Scientist: The target is a bacterial polymerase beta nucleotidyltransferase domain-containing protein.

Its sequence is: MKNGIENRNILLKALKEVMEGEEGVLFAYLYGSYAYGVVHSESDIDVAVYLDPSDMKEYLKKEKKILSALIDKIHTDRIDLRILNVLPLLLQHHVLKEGIPILIKDEQGRIDFETRVMNRFFELKPYLDEYREMLFLRIKAGI

The starting minibinder is: GLRDLLSRAMEEVLLDPEANRYMDEGLEDYAKAKKSGKPISKEGAANLRKFTIEVVREMLRREKEENGGKDPALRAALRRIIREAEAQ

Colleague: Every structure and outcome here is a computational prediction, not a laboratory measurement.

Scientist: What happens with N20M+L27V+K35V, all in the binder's helix 2?

Colleague: That candidate is expected to be a weaker binder, so the start remains the working design. M20 keeps the asparagine's contacts with target L90 and L91 but loses P88. V27 retains target Y127 and L128 and adds L124, while position 35 only grazes Y127 either way. Methionine may fit its pocket poorly, but no single mutation can be blamed.

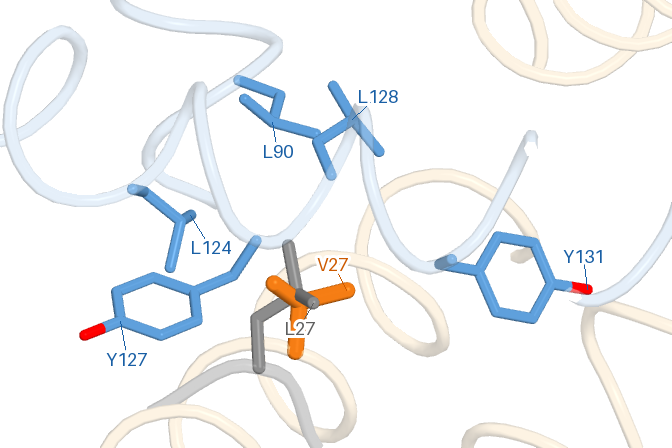
L27V is shown near target L90, L124, Y127, L128 and Y131, with the old side chain gray, the new one orange and target residues blue. In every panel, a dashed line is a polar contact in that particular model; some don't hold up in repeat predictions, and the text doesn't count them.

Scientist: And M10F+N20W+A31D, across helices 1 and 2?

Colleague: We expect a weaker binder and drop it. F10 meets target Y131 and R132, as methionine did. The bulky W20 trades target L91 for L89 and L128, and D31 all but leaves target Y127. Binder L48 and V55 gain contacts, but binder D24 loses its hydrogen bond to the target's L89 backbone. Tryptophan may crowd that region, though the other mutations could also contribute.

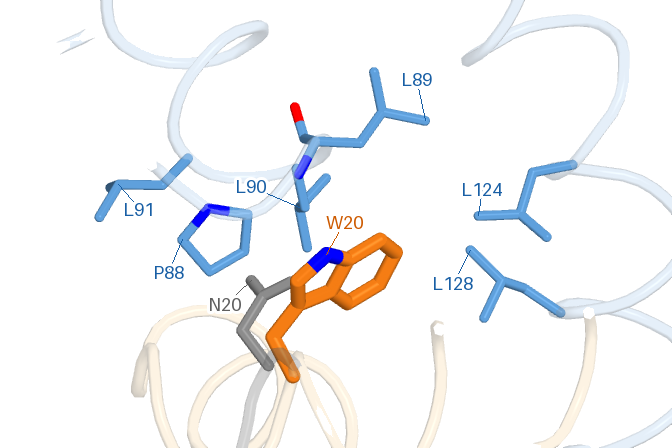
N20W is shown with target P88, L89, L90, L91, L124 and L128.

Scientist: What about L2F, at the start of helix 1?

Colleague: Predicted binding is about the same. Leucine already rests against target F136, I139 and K140, and phenylalanine extends that to I143. Either hydrophobic side chain seems adequate, and L2 stays.

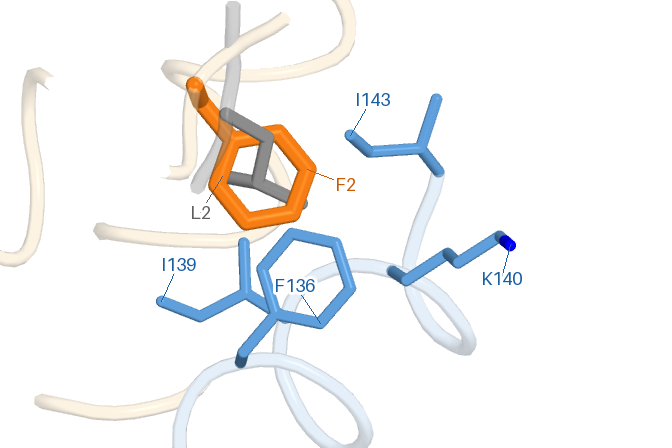
L2F is shown with target F136, I139, K140 and I143.

Scientist: How does D24E fare, in helix 2?

Colleague: No real change in strength is expected. Both acids hydrogen-bond to the target's L89 backbone. Glutamate, one carbon longer, forms a salt bridge with target R120 but gives up P88. The gain and loss may offset each other, and the mutation is not kept here.

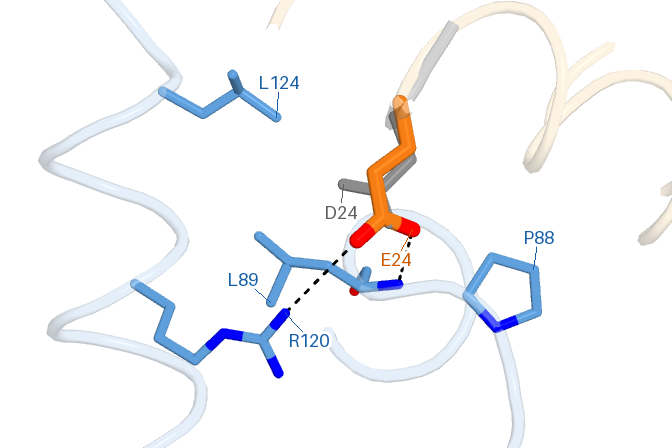
D24E is shown with target P88, L89, R120 and L124.

Scientist: Further along that helix, what does Y30W do?

Colleague: It is expected to bind comparably. Tyrosine lies against target Y127 and E130 and hydrogen-bonds to E130. Tryptophan loses that bond and Y127, but reaches target M134. New nonpolar contact may compensate for the lost polar one. We keep Y30.

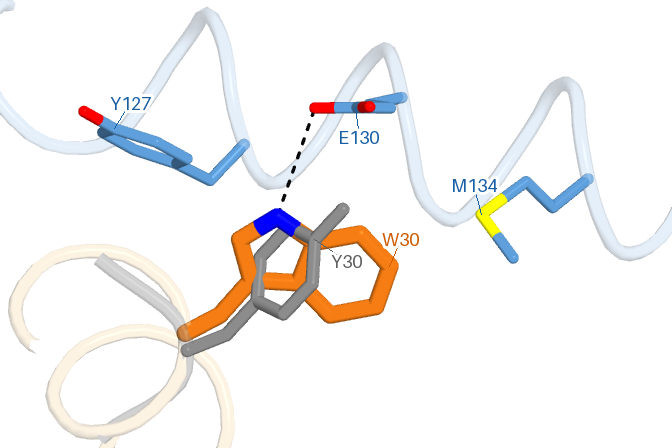
Y30W is shown with target Y127, E130 and M134.

Scientist: And M23Q, also in helix 2?

Colleague: The prediction is essentially unchanged, so it is set aside. Methionine touches target L90, L128 and Y131, whereas polar glutamine makes no lasting contact. Binder M10 and L14 pick up target L128, and binder L15 picks up L91, while binder N20 and L27 lose some contacts. That rearrangement may cushion the loss.

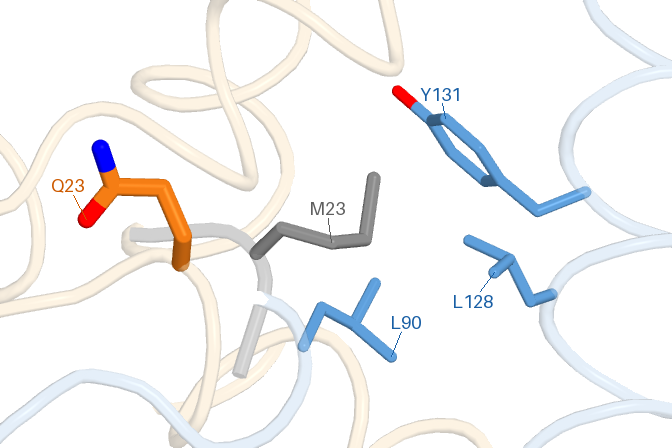
M23Q is shown with target L90, L128 and Y131.

Scientist: What about R21M, nearby?

Colleague: We expect neither a stronger nor a weaker binder. Arginine leans on target P88 without a salt bridge, and methionine only brushes that proline. The contact appears to contribute little, and R21 remains.

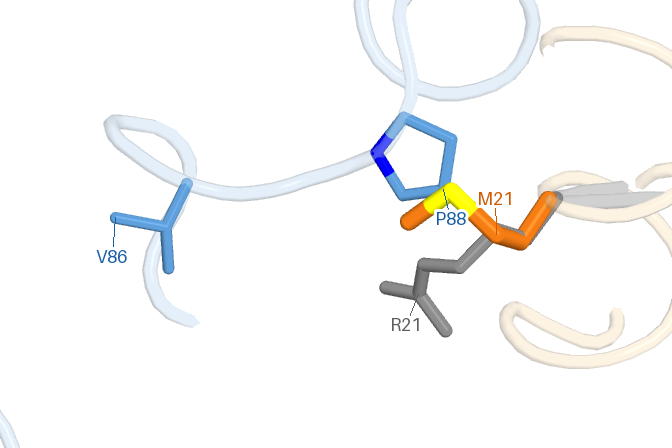
R21M is shown with target V86 and P88.

Scientist: In helix 4, how does A77P+R80E+I81L do?

Colleague: Its expected strength matches the working design's, and it is not adopted. P77 preserves alanine's contacts with target G142 and I143, and L81 preserves isoleucine's with R138 and I139. E80 loses arginine's hydrogen bond to the target's G142 backbone, since a carboxylate cannot donate one. That bond seems dispensable in this combination.

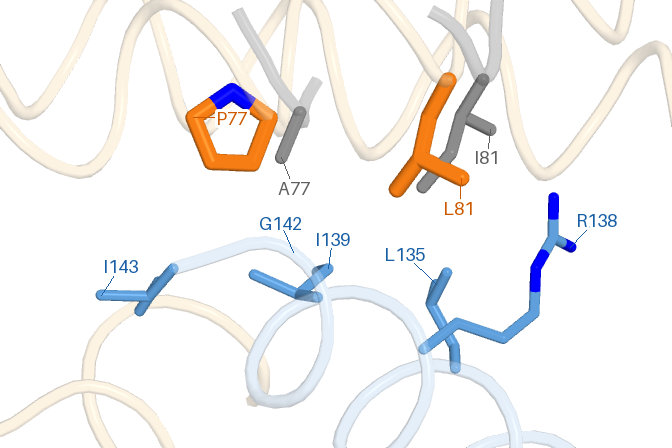
A77P and I81L are shown with target L135, R138, I139, G142 and I143.

Scientist: And L15V+P17V+E84Q, in helices 1, 2 and 4?

Colleague: Binding is predicted to stay level. V15 still touches target H94, and V17 keeps target R82 but loses L91. Neutral Q84 replaces the salt bridge to target R138 with a hydrogen bond. Binder D24 also loses its bond to the target's L89 backbone. The contacts don't explain why these losses are tolerated. None of the mutations is kept.

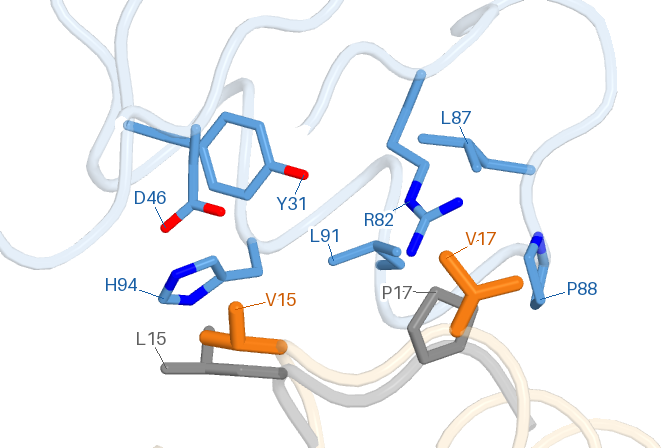
P17V and L15V are shown with target Y31, D46, R82, L87, P88, L91 and H94.

Scientist: What comes of M23L+D24E in helix 2, together with P72K in helix 4?

Colleague: M23L+D24E+P72K is expected to be a stronger binder and becomes the working design. L23 holds target L90 and Y131 but releases L128. E24 keeps the bond to the target's L89 backbone and again exchanges P88 for the R120 salt bridge. Position 72 stays clear of the target. Binder L27 gains target L124 and binder L48 gains Y131, while binder Y30 sits less closely against E130.

Scientist: Does the salt bridge deserve the credit?

Colleague: We can't say so, because D24E formed it alone without a predicted benefit. Leucine may seat the helix better, or replacing proline may help the binder's fold, but neither mutation is isolated.

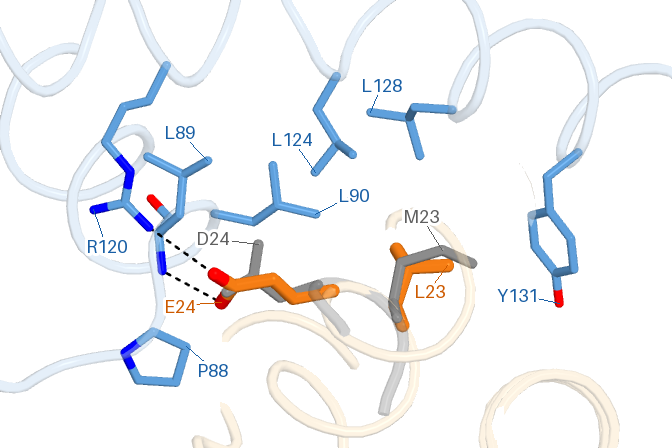
D24E and M23L are shown with target P88, L89, L90, R120, L124, L128 and Y131.

Scientist: On that background, what does N20S do in helix 2?

Colleague: A stronger binder is expected, and N20S joins the working design. Asparagine touched target P88, L90 and L91. Serine keeps P88 and hydrogen-bonds to the L91 backbone. Elsewhere, binder P17 gains target L87, binder T52 gains L135, and binder Y30 settles back against E130. A small polar side chain probably lets the helix nestle against this loop and helix end. That fits the weaker predictions with methionine and tryptophan, although those came with other mutations.

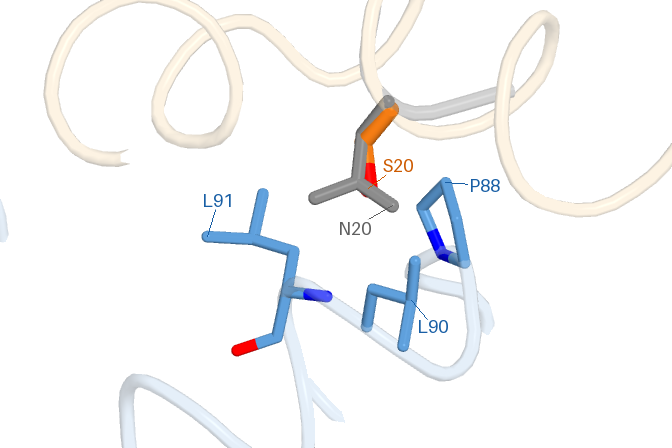
N20S is shown with target P88, L90 and L91.

Scientist: What about A73L, in helix 4?

Colleague: It makes no appreciable difference to expected binding. Alanine hardly reaches target I143, while leucine makes proper hydrophobic contact. That residue ends the target chain and may be too exposed to offer much. A73 stays.

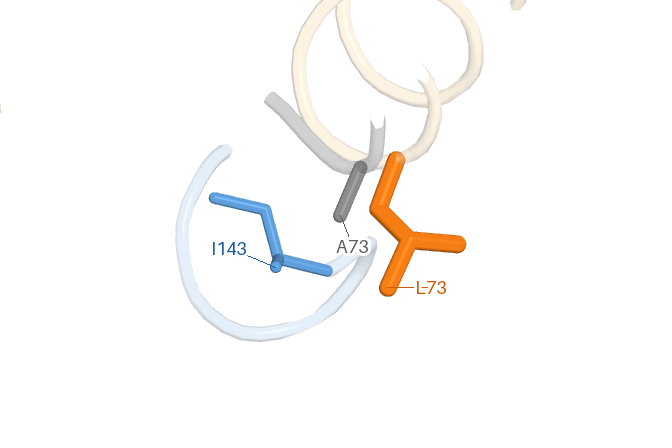
A73L is shown with target I143.

Scientist: And K32A, in helix 2?

Colleague: The candidate is predicted to bind equally well. Neither lysine nor alanine engages the target, so removing the charge presumably leaves the interface undisturbed. We retain K32.

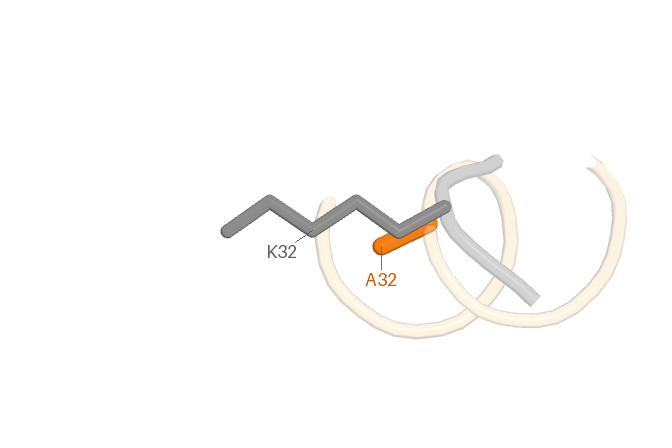
K32A is shown with no target residue close enough to be drawn.

Scientist: How about K34Q, in the same helix?

Colleague: Expected strength holds steady, and lysine stays. Glutamine still lies against target Y127 but loses the salt bridge to target E130. Ion pairs exposed to water often add little, which may apply here.

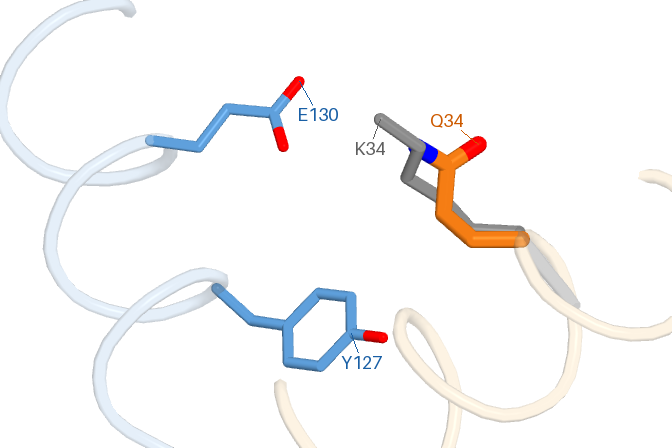
K34Q is shown with target Y127 and E130.

Scientist: What does R79Q do, in helix 4?

Colleague: We expect similar binding and leave R79 in place. Neither side chain has a persistent partner on the target, so this charge seems incidental to the interface.

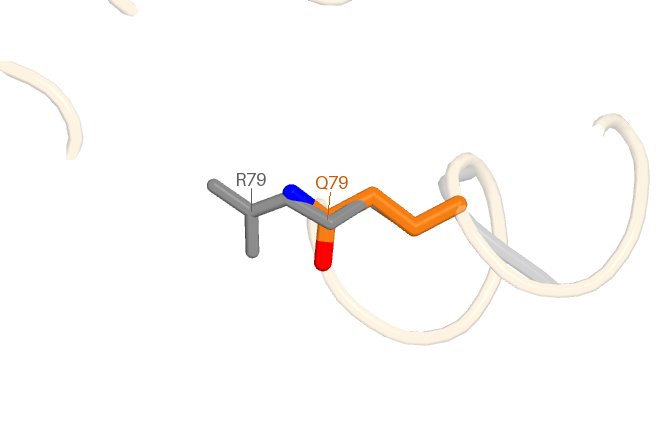
R79Q is shown with no target residue close enough to be drawn.

Scientist: And L48F, in helix 3?

Colleague: There is no meaningful shift in predicted strength. Both side chains touch target Y131. With phenylalanine, binder L27 loses Y131 and binder E28 gains target L124. The larger ring seems to redistribute contact without improving the fit, so L48 remains.

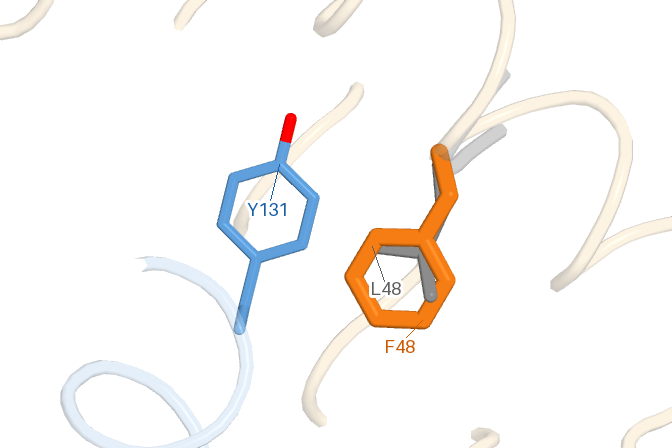
L48F is shown with target Y131.

Scientist: What about Y22H+L48F+R62M, in helices 2 and 3?

Colleague: This combination is expected to bind much like the working design and is not taken up. Positions 22 and 62 stay off the target before and after, and F48 again meets target Y131. Binder E28 gains target L124, while binder L27 loses both L124 and Y131. The two added mutations appear to matter little.

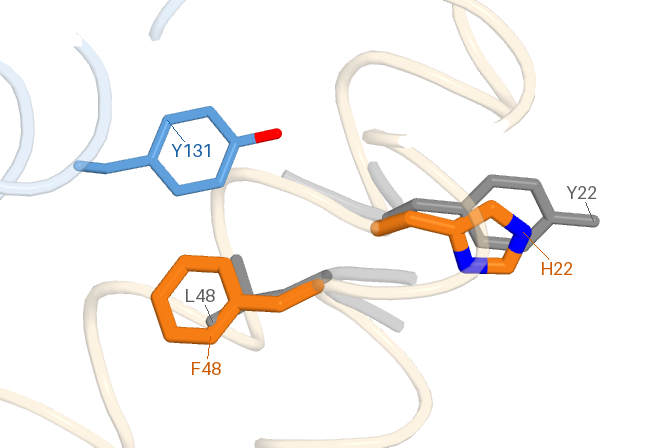
L48F and Y22H are shown with target Y131.

Scientist: And R3E+K34I+K72E, in helices 1, 2 and 4?

Colleague: Predicted binding comes out roughly even, so the working design stands. E3 keeps target F136 but loses the salt bridge to E133. I34 keeps target Y127 but loses the bridge to E130. Position 72 still makes no contact. Binder L6 also loses target R132, and binder T52 loses L135. The remaining hydrophobic contacts probably suffice to hold the interface together.

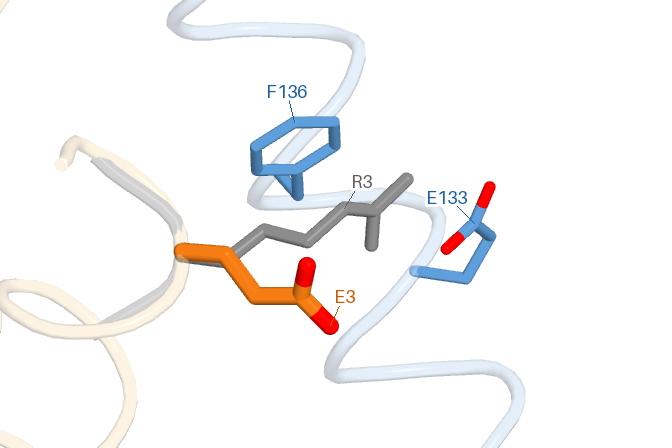
R3E is shown with target E133 and F136.

Scientist: Which design comes out best overall?

Colleague: The one carrying N20S+M23L+D24E+P72K. It is expected to be a far stronger binder than the start, and its interface is predicted with confidence.

Its sequence is: GLRDLLSRAMEEVLLDPEASRYLEEGLEDYAKAKKSGKPISKEGAANLRKFTIEVVREMLRREKEENGGKDKALRAALRRIIREAEAQ

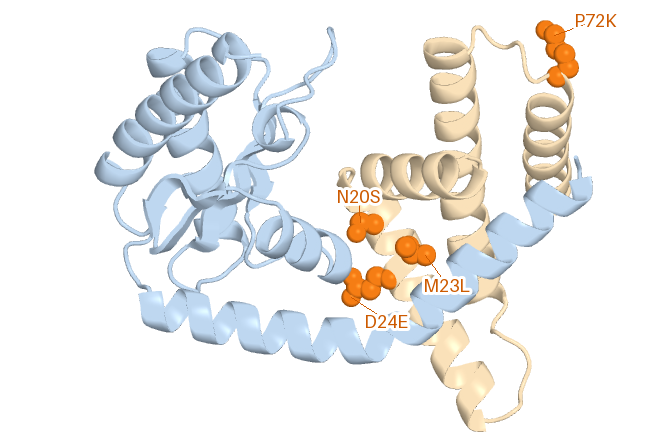
The whole final complex is shown with the target pale blue, the binder pale orange and side chains that differ from the start as orange spheres.

Scientist: What does this target want from a binder?

Colleague: The predictions favor broad hydrophobic coverage with a few well-placed polar groups. Binder L2, L6, M59, L78 and I81 cover the target's L135, F136 and I139 patch. Binder M10, L23, L27, L48 and F51 surround target Y131, with binder T52 hydrogen-bonding to it, and binder Y30 and A31 line target Y127. Many of these positions are never varied, so their importance is inferred from contacts.

The clearest preference is at binder position 20, where small, polar serine can bond to the target's L91 backbone. Leucine at 23 and glutamate at 24, which reaches the target's L89 backbone and R120, are favored as a set with K72.

The predictions argue against bulk at position 20, with the caveat that those candidates carried other mutations. Larger hydrophobic side chains at 2, 30, 48 or 73 bring no expected gain, and the salt bridges from 3, 34 and 84 appear replaceable. Close fit around target P88 to L91 seems to matter more than extra size or charge at the edges.